# Shaping an antibody against a putative Fis-like DNA-binding protein

How do you cover a greasy surface when it has charges scattered through it? Burying nonpolar side chains pays, but stripping water from a charge costs energy unless a partner replaces it. We face that problem on a largely helical site of a putative Fis-like DNA-binding protein from Spiribacter, possibly one domain of the full protein. Every structure and binding effect here is computed rather than measured.

Here is the target: MEDESAPERASVGPIRACVHDTVTAYFQHLDGQASHDLHRMVIEQAEAPLLEVVMRECAGNQTRAAAALGINRGTLRKKLRQYGLED

And our starting antibody Fv: VH: QVQLQESGPGLVKPSETLSLTCTVSGGSVSSSDYFWGWIRQPPGKGLEWIGSILLVVFTNYNPSLKSRVTISVDTSKNQFSLKMNSMTAADTAVYYCARAMRPGDRGQFLVGLAYLDYWGQGTLVTVSS VL: QSALTQPPSVSGAPGQRVAISCTGSSANIGRRNNVHWYQQLPRTAPKLLIYGNSKRPSGVPDRFSGSQSGTSASLVITGLQPEDEADYFCQSNERVTDPVVFGTGTKVTVL

Numbering runs sequentially along each chain, without an antibody numbering scheme. I label antibody residues heavy-chain or light-chain; unlabelled residues are the target's. Each trial builds on the baseline, the best design so far. Our first baseline has no reliably modelled binding position.

## Trial 1: light-chain V96Y + T97Y

With light-chain V96Y + T97Y, predicted binding is unchanged. Two tyrosines give CDR-L3 aromatic surface and hydroxyl groups, yet the placement remains uncertain, and we keep the baseline.

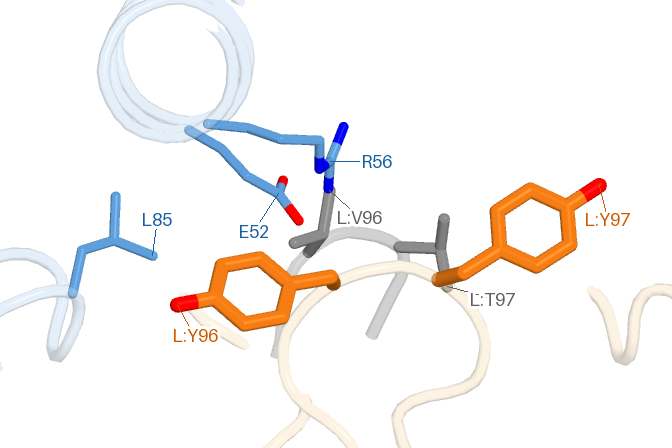
Light-chain V96Y + T97Y with Glu52, Arg56 and Leu85; close-ups show old side chains gray, new ones orange and target residues blue. Each close-up shows one of several predicted models, with close polar atoms joined by dashes; the text follows the consensus of the predictions, so the two can differ.

## Trial 2: heavy-chain S32D + light-chain V96N

Heavy-chain S32D + light-chain V96N gives a predicted loss. CDR-H1 acquires a negative charge and CDR-L3 trades a hydrophobe for an amide, but we have no trustworthy contacts to explain the result.

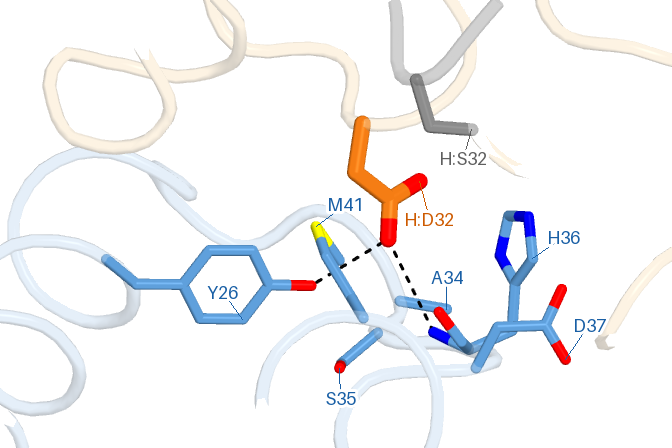
Heavy-chain S32D with target residues including His36, Asp37 and Met41.

## Trial 3: heavy-chain V56G + G107A

The calculation disfavors heavy-chain V56G + G107A. CDR-H2 loses a side chain and CDR-H3 gains a methyl group. The complex stays poorly defined, leaving the cause open.

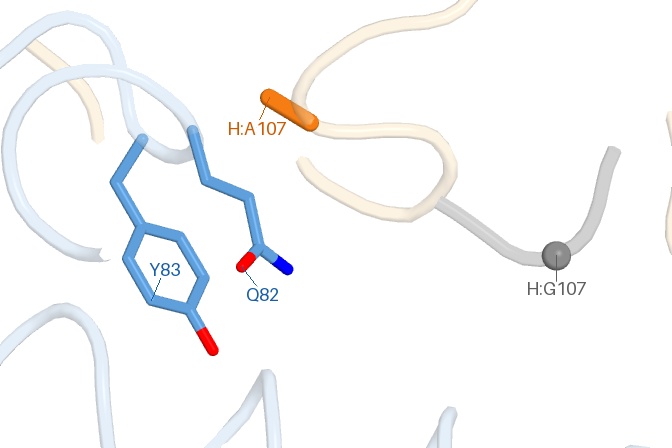
Heavy-chain G107A with Gln82 and Tyr83, the old binder overlaid on the new pose.

## Trial 4: heavy-chain V56H + F58T

With heavy-chain V56H + F58T, predicted binding is reduced. Both substitutions make CDR-H2 more polar. Perhaps its hydrophobic surface matters, although no dependable model shows this.

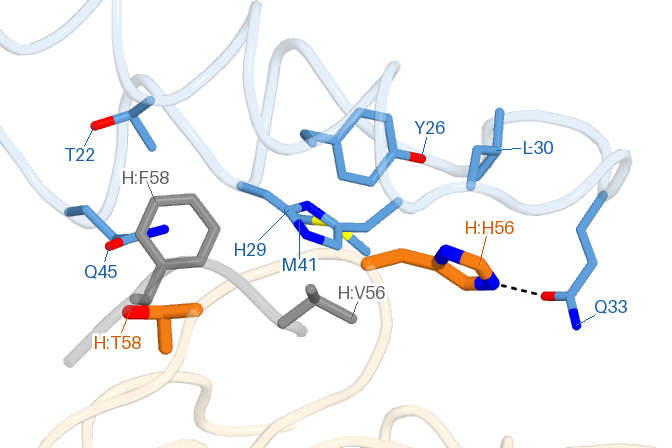
Heavy-chain V56H + F58T with target residues including Thr22, His29 and Met41.

## Trial 5: heavy-chain L55D + F58Y

Heavy-chain L55D + F58Y is disfavored by the calculation. The same loop receives a carboxylate and a hydroxyl, both costly to bury. That is a plausible reason, but the placement is still unresolved.

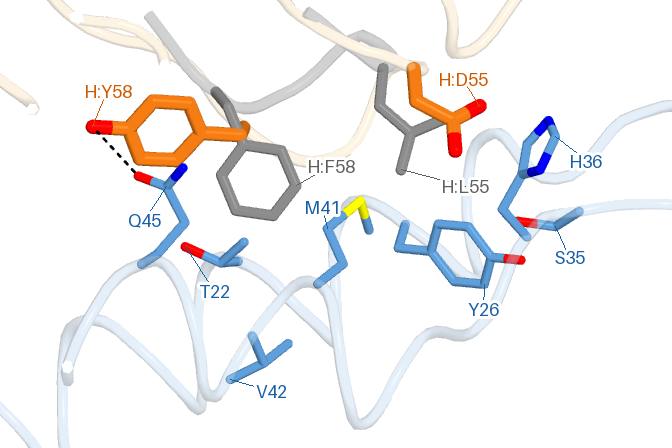
Heavy-chain L55D + F58Y with target residues including Tyr26, Met41 and Val42.

## Trial 6: heavy-chain V56S + G107A

Heavy-chain V56S + G107A leaves predicted binding unchanged, so the baseline stays. We do see contacts now: heavy-chain Ser56 rests on His29, while heavy-chain Ala107 touches Tyr83 and makes a backbone-to-backbone hydrogen bond with Gln82. Only heavy-chain position 56 differs from trial 3, so here serine fares better than glycine, perhaps by offering a small side chain to His29.

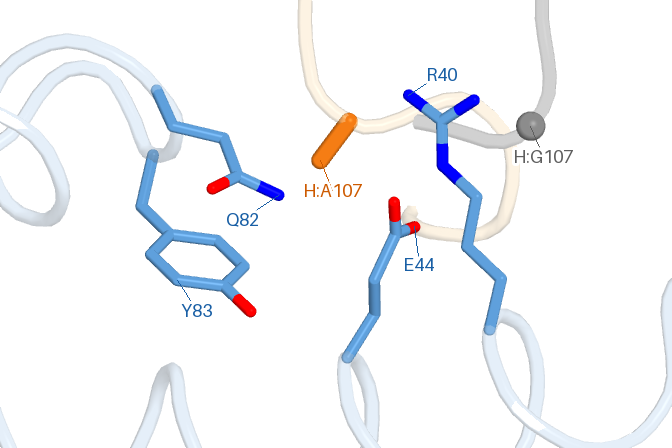
Heavy-chain G107A with Arg40, Glu44, Gln82 and Tyr83, the old binder overlaid on the new pose.

## Trial 7: heavy-chain S32R + L54H + light-chain R32Q

For heavy-chain S32R + L54H + light-chain R32Q, we get a predicted loss. A positive charge moves from CDR-L1 to CDR-H1, and CDR-H2 gives up a leucine. Without a settled complex, we cannot separate these effects.

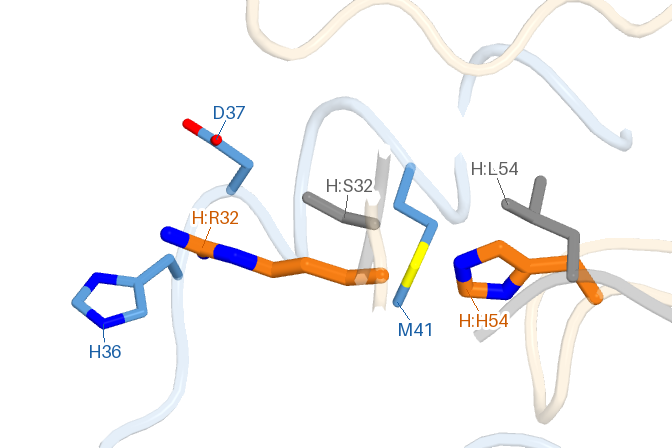
Heavy-chain S32R + L54H with His36, Asp37 and Met41.

## Trial 8: heavy-chain V56E + light-chain V96H

Heavy-chain V56E + light-chain V96H reduces predicted binding. Two valines, in CDR-H2 and CDR-L3, become larger polar residues, and no reliable contacts emerge to say why that hurts.

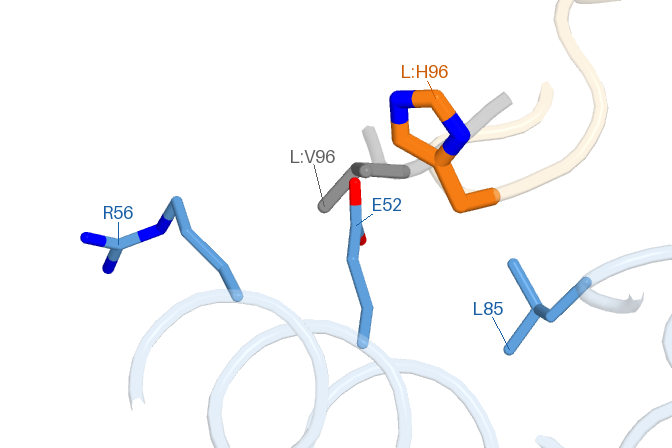
Light-chain V96H with Glu52, Arg56 and Leu85.

## Trial 9: heavy-chain G107R + F109M

After heavy-chain G107R + F109M, predicted binding is essentially unchanged. The model now places this CDR-H3 methionine against Glu44, but the arginine finds no lasting partner. We still carry the starting design.

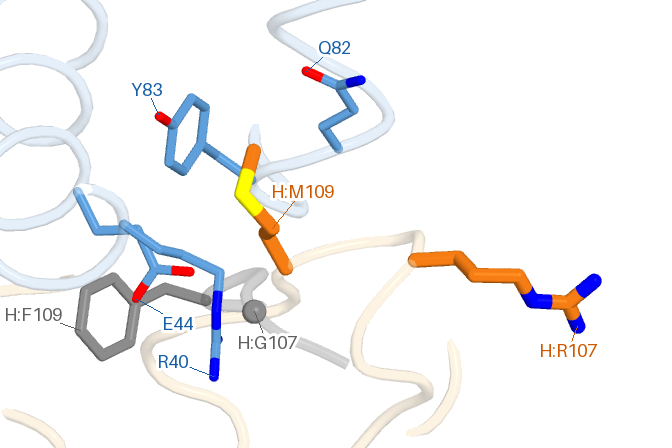
Heavy-chain G107R + F109M with Arg40, Glu44, Gln82 and Tyr83, the old binder overlaid on the new pose.

## Trial 10: heavy-chain Q108P + light-chain N33Q

With heavy-chain Q108P + light-chain N33Q, predicted binding is improved, and this becomes the baseline. Where the placement was uncertain, heavy-chain Pro108 now sits against Tyr83; light-chain Gln33, in CDR-L1, only grazes Gly84. Proline restricts the backbone and stacks well on aromatic rings, so it may steady CDR-H3, though neither substitution is tested alone.

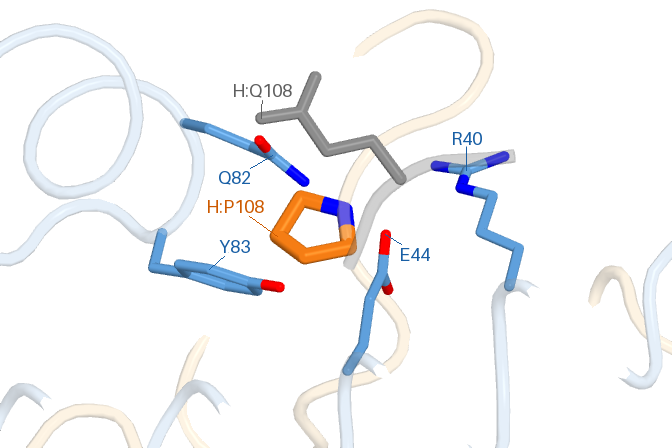
Heavy-chain Q108P with Arg40, Glu44, Gln82 and Tyr83, the old binder overlaid on the new pose.

## Trial 11: heavy-chain L55A + G107V

Heavy-chain L55A + G107V brings a large predicted gain, and we carry both forward. The alanine meets Tyr26 and Met41, as the leucine did, and the valine keeps the glycine's backbone hydrogen bond to Arg40.

The differences lie around them. Heavy-chain Ser32 shifts its packing from Asp37 to Met41, and heavy-chain Asp105 takes over from heavy-chain Arg106 in a backbone hydrogen bond to Arg40. Light-chain Arg95 escapes the like-charged Arg56, although heavy-chain Asp33 approaches Asp37. A smaller residue in CDR-H2 and a stiffer one in CDR-H3 may together let the antibody seat better.

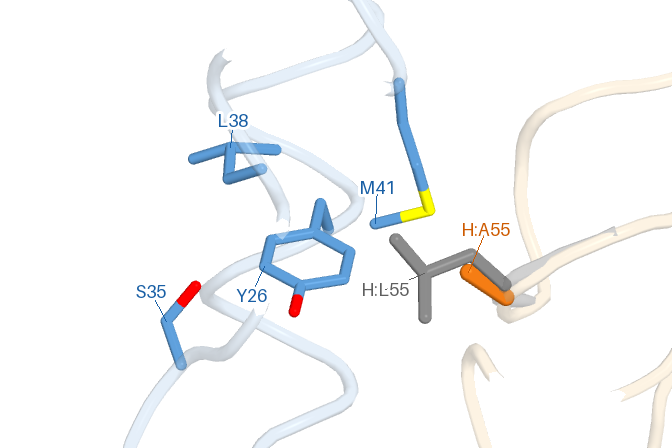
Heavy-chain L55A with Tyr26, Ser35, Leu38 and Met41.

## Trial 12: heavy-chain F109Y + light-chain S26P

Heavy-chain F109Y + light-chain S26P is disfavored by the calculation. The tyrosine keeps the phenylalanine's packing on Asp37, Arg40 and Met41 and its backbone hydrogen bonds to Glu44 and Gln45. It even adds packing on Glu44 and a hydrogen bond to Asp37. But heavy-chain Ser32 loses its own bond to Asp37, so the new one may be merely an exchange. In CDR-L1, the proline gives up a faint contact with Asp87. Either substitution could be responsible.

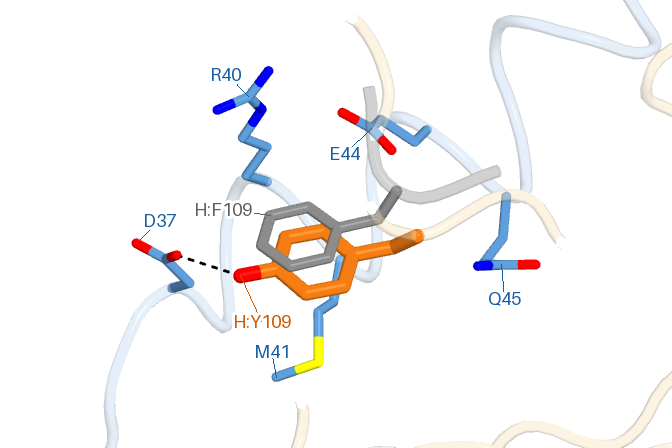
Heavy-chain F109Y with Asp37, Arg40, Met41, Glu44 and Gln45.

## Trial 13: heavy-chain D105W + light-chain P57A

From heavy-chain D105W + light-chain P57A comes a predicted loss. The aspartate's backbone bonded to Arg40, whereas the tryptophan only brushes it. Heavy-chain Arg106 picks up that bond, and heavy-chain Ser32 lets go of Asp37. The CDR-L2 position has no lasting contact either way, so I suspect the bulky ring disturbs CDR-H3.

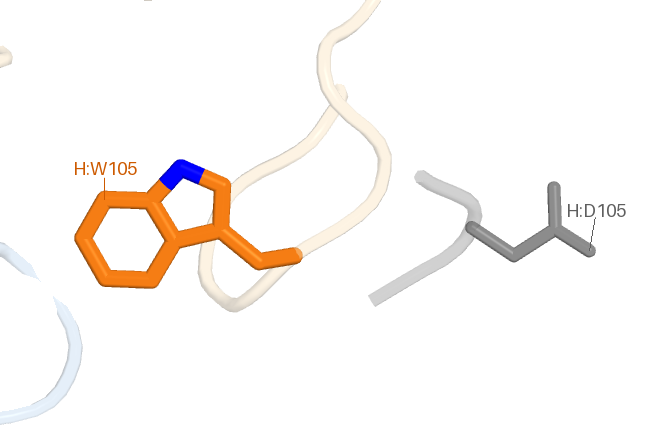
Heavy-chain D105W, the old binder overlaid on the new pose, with no target residue close enough to draw.

## Trial 14: heavy-chain D105W + light-chain P99G

With heavy-chain D105W + light-chain P99G, predicted binding is sharply reduced. The baseline has the heavy-chain Asp105 bond to Arg40 and no lasting contact at light-chain Pro99; the variant cannot be placed reliably at all. Two losses now share the tryptophan, which strengthens our suspicion without isolating it.

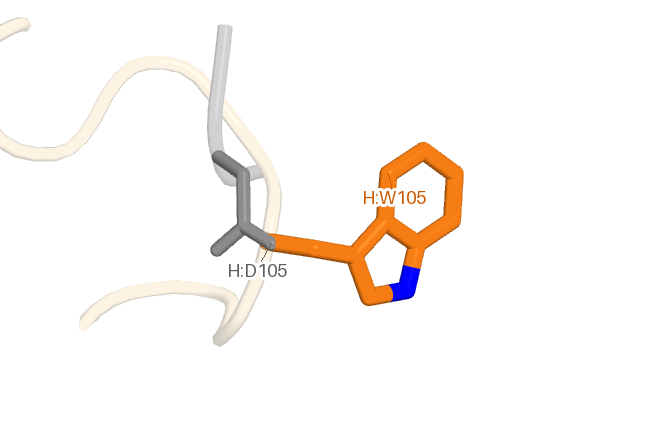
Heavy-chain D105W, with no target residue close enough to draw.

## Trial 15: light-chain N93S + E94N + P99G

Light-chain N93S + E94N + P99G is favored by the calculation and becomes the baseline. None of these CDR-L3 positions holds the target, before or after. Their neighbor, light-chain Arg95, gains packing on Leu85, while heavy-chain Phe58 leaves Gln45. The benefit looks indirect, perhaps from reshaping the loop or removing a negative charge near an acidic region. Notice that light-chain P99G has now appeared in both a loss and a gain.

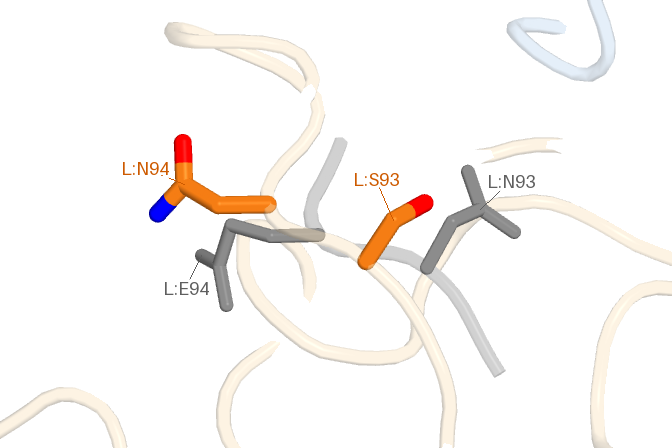
Light-chain N93S + E94N, with no target residue close enough to draw.

## Trial 16: heavy-chain P108R + L113A + light-chain V96L

Heavy-chain P108R + L113A + light-chain V96L produces a large predicted loss. The proline lay against Glu44, Gln82 and Tyr83. The arginine instead forms a salt bridge with Asp37 and a backbone hydrogen bond to Glu44, but presses against the like-charged Arg40. Heavy-chain Ser32 and Asp105 both lose their hydrogen bonds. Heavy-chain Ala113 drops the leucine's slight contact with Gln82 and Tyr83, while light-chain Leu96 still meets Glu52. The salt bridge apparently cannot repay the combined disruption.

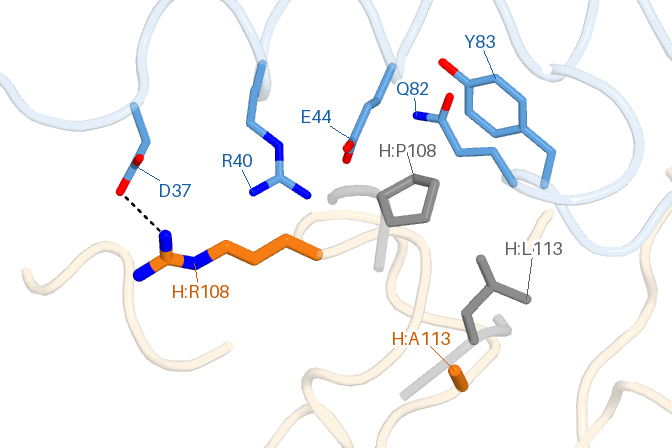
Heavy-chain P108R + L113A with Asp37, Arg40, Glu44, Gln82 and Tyr83.

## Trial 17: heavy-chain R102M + F109I

The calculation strongly disfavors heavy-chain R102M + F109I. The methionine removes a like-charge approach to Arg40 and makes no lasting contact. The isoleucine abandons the phenylalanine's packing on Asp37, Arg40 and Met41 and its backbone bonds, lying instead against Glu44, Gln45, Ala48 and Tyr83. The whole antibody shifts: heavy-chain Leu54 and Phe58 leave Met41, and the latter also leaves Val42. The aromatic ring may have anchored the arrangement, though the arginine could contribute too.

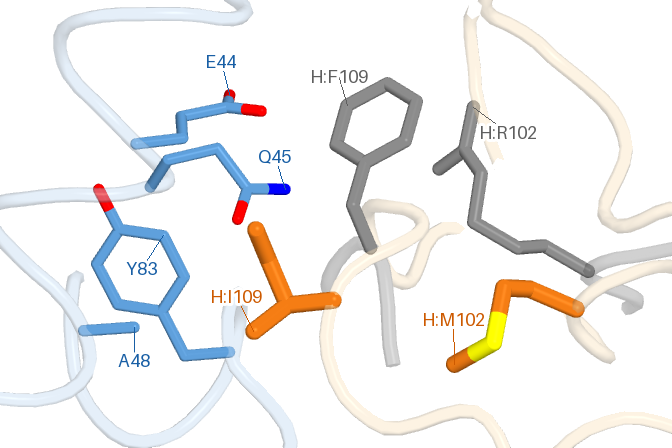
Heavy-chain R102M + F109I with Glu44, Gln45, Ala48 and Tyr83, the old binder overlaid on the new pose.

## What this target wants

Our best design comes from trial 15 and carries heavy-chain L55A + G107V + Q108P and light-chain N33Q + N93S + E94N + P99G. Its interface is confidently modelled, and predicted binding is greatly improved over the start.

Here is its sequence: VH: QVQLQESGPGLVKPSETLSLTCTVSGGSVSSSDYFWGWIRQPPGKGLEWIGSILAVVFTNYNPSLKSRVTISVDTSKNQFSLKMNSMTAADTAVYYCARAMRPGDRVPFLVGLAYLDYWGQGTLVTVSS VL: QSALTQPPSVSGAPGQRVAISCTGSSANIGRRQNVHWYQQLPRTAPKLLIYGNSKRPSGVPDRFSGSQSGTSASLVITGLQPEDEADYFCQSSNRVTDGVVFGTGTKVTVL

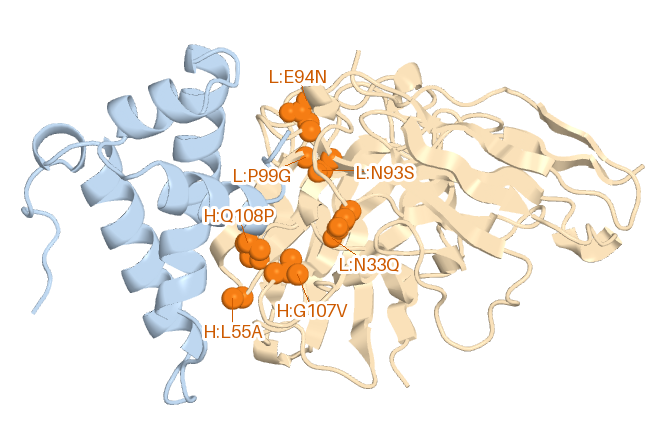
The final complex, target pale blue and binder pale orange, with side chains that differ from the start as orange spheres.

The predictions favor a nonpolar CDR-H2, heavy-chain positions 54 to 58, covering Thr22, Ala25, Tyr26, His29, Met41 and Val42, with alanine sufficient at 55. Beside it, the small, polar heavy-chain Ser32 hydrogen-bonds to Asp37.

In CDR-H3 they favor heavy-chain Asp105 and Val107 presenting backbone to Arg40, heavy-chain Pro108 and Leu110 against Tyr83, and heavy-chain Phe109 over Arg40 and Met41, its backbone bonded to Glu44 and Gln45. At the acidic tail, the modelled interface uses positive charge: light-chain Arg32 pairs with Glu86, and light-chain Arg95 with Asp87.

They disfavor designs that put acids into CDR-H2, tryptophan at heavy-chain 105, arginine at heavy-chain 108, or tyrosine or isoleucine at heavy-chain 109, though each comes with other substitutions. On this surface, judge a new hydrogen bond or salt bridge by the contacts it displaces as well as the one it makes.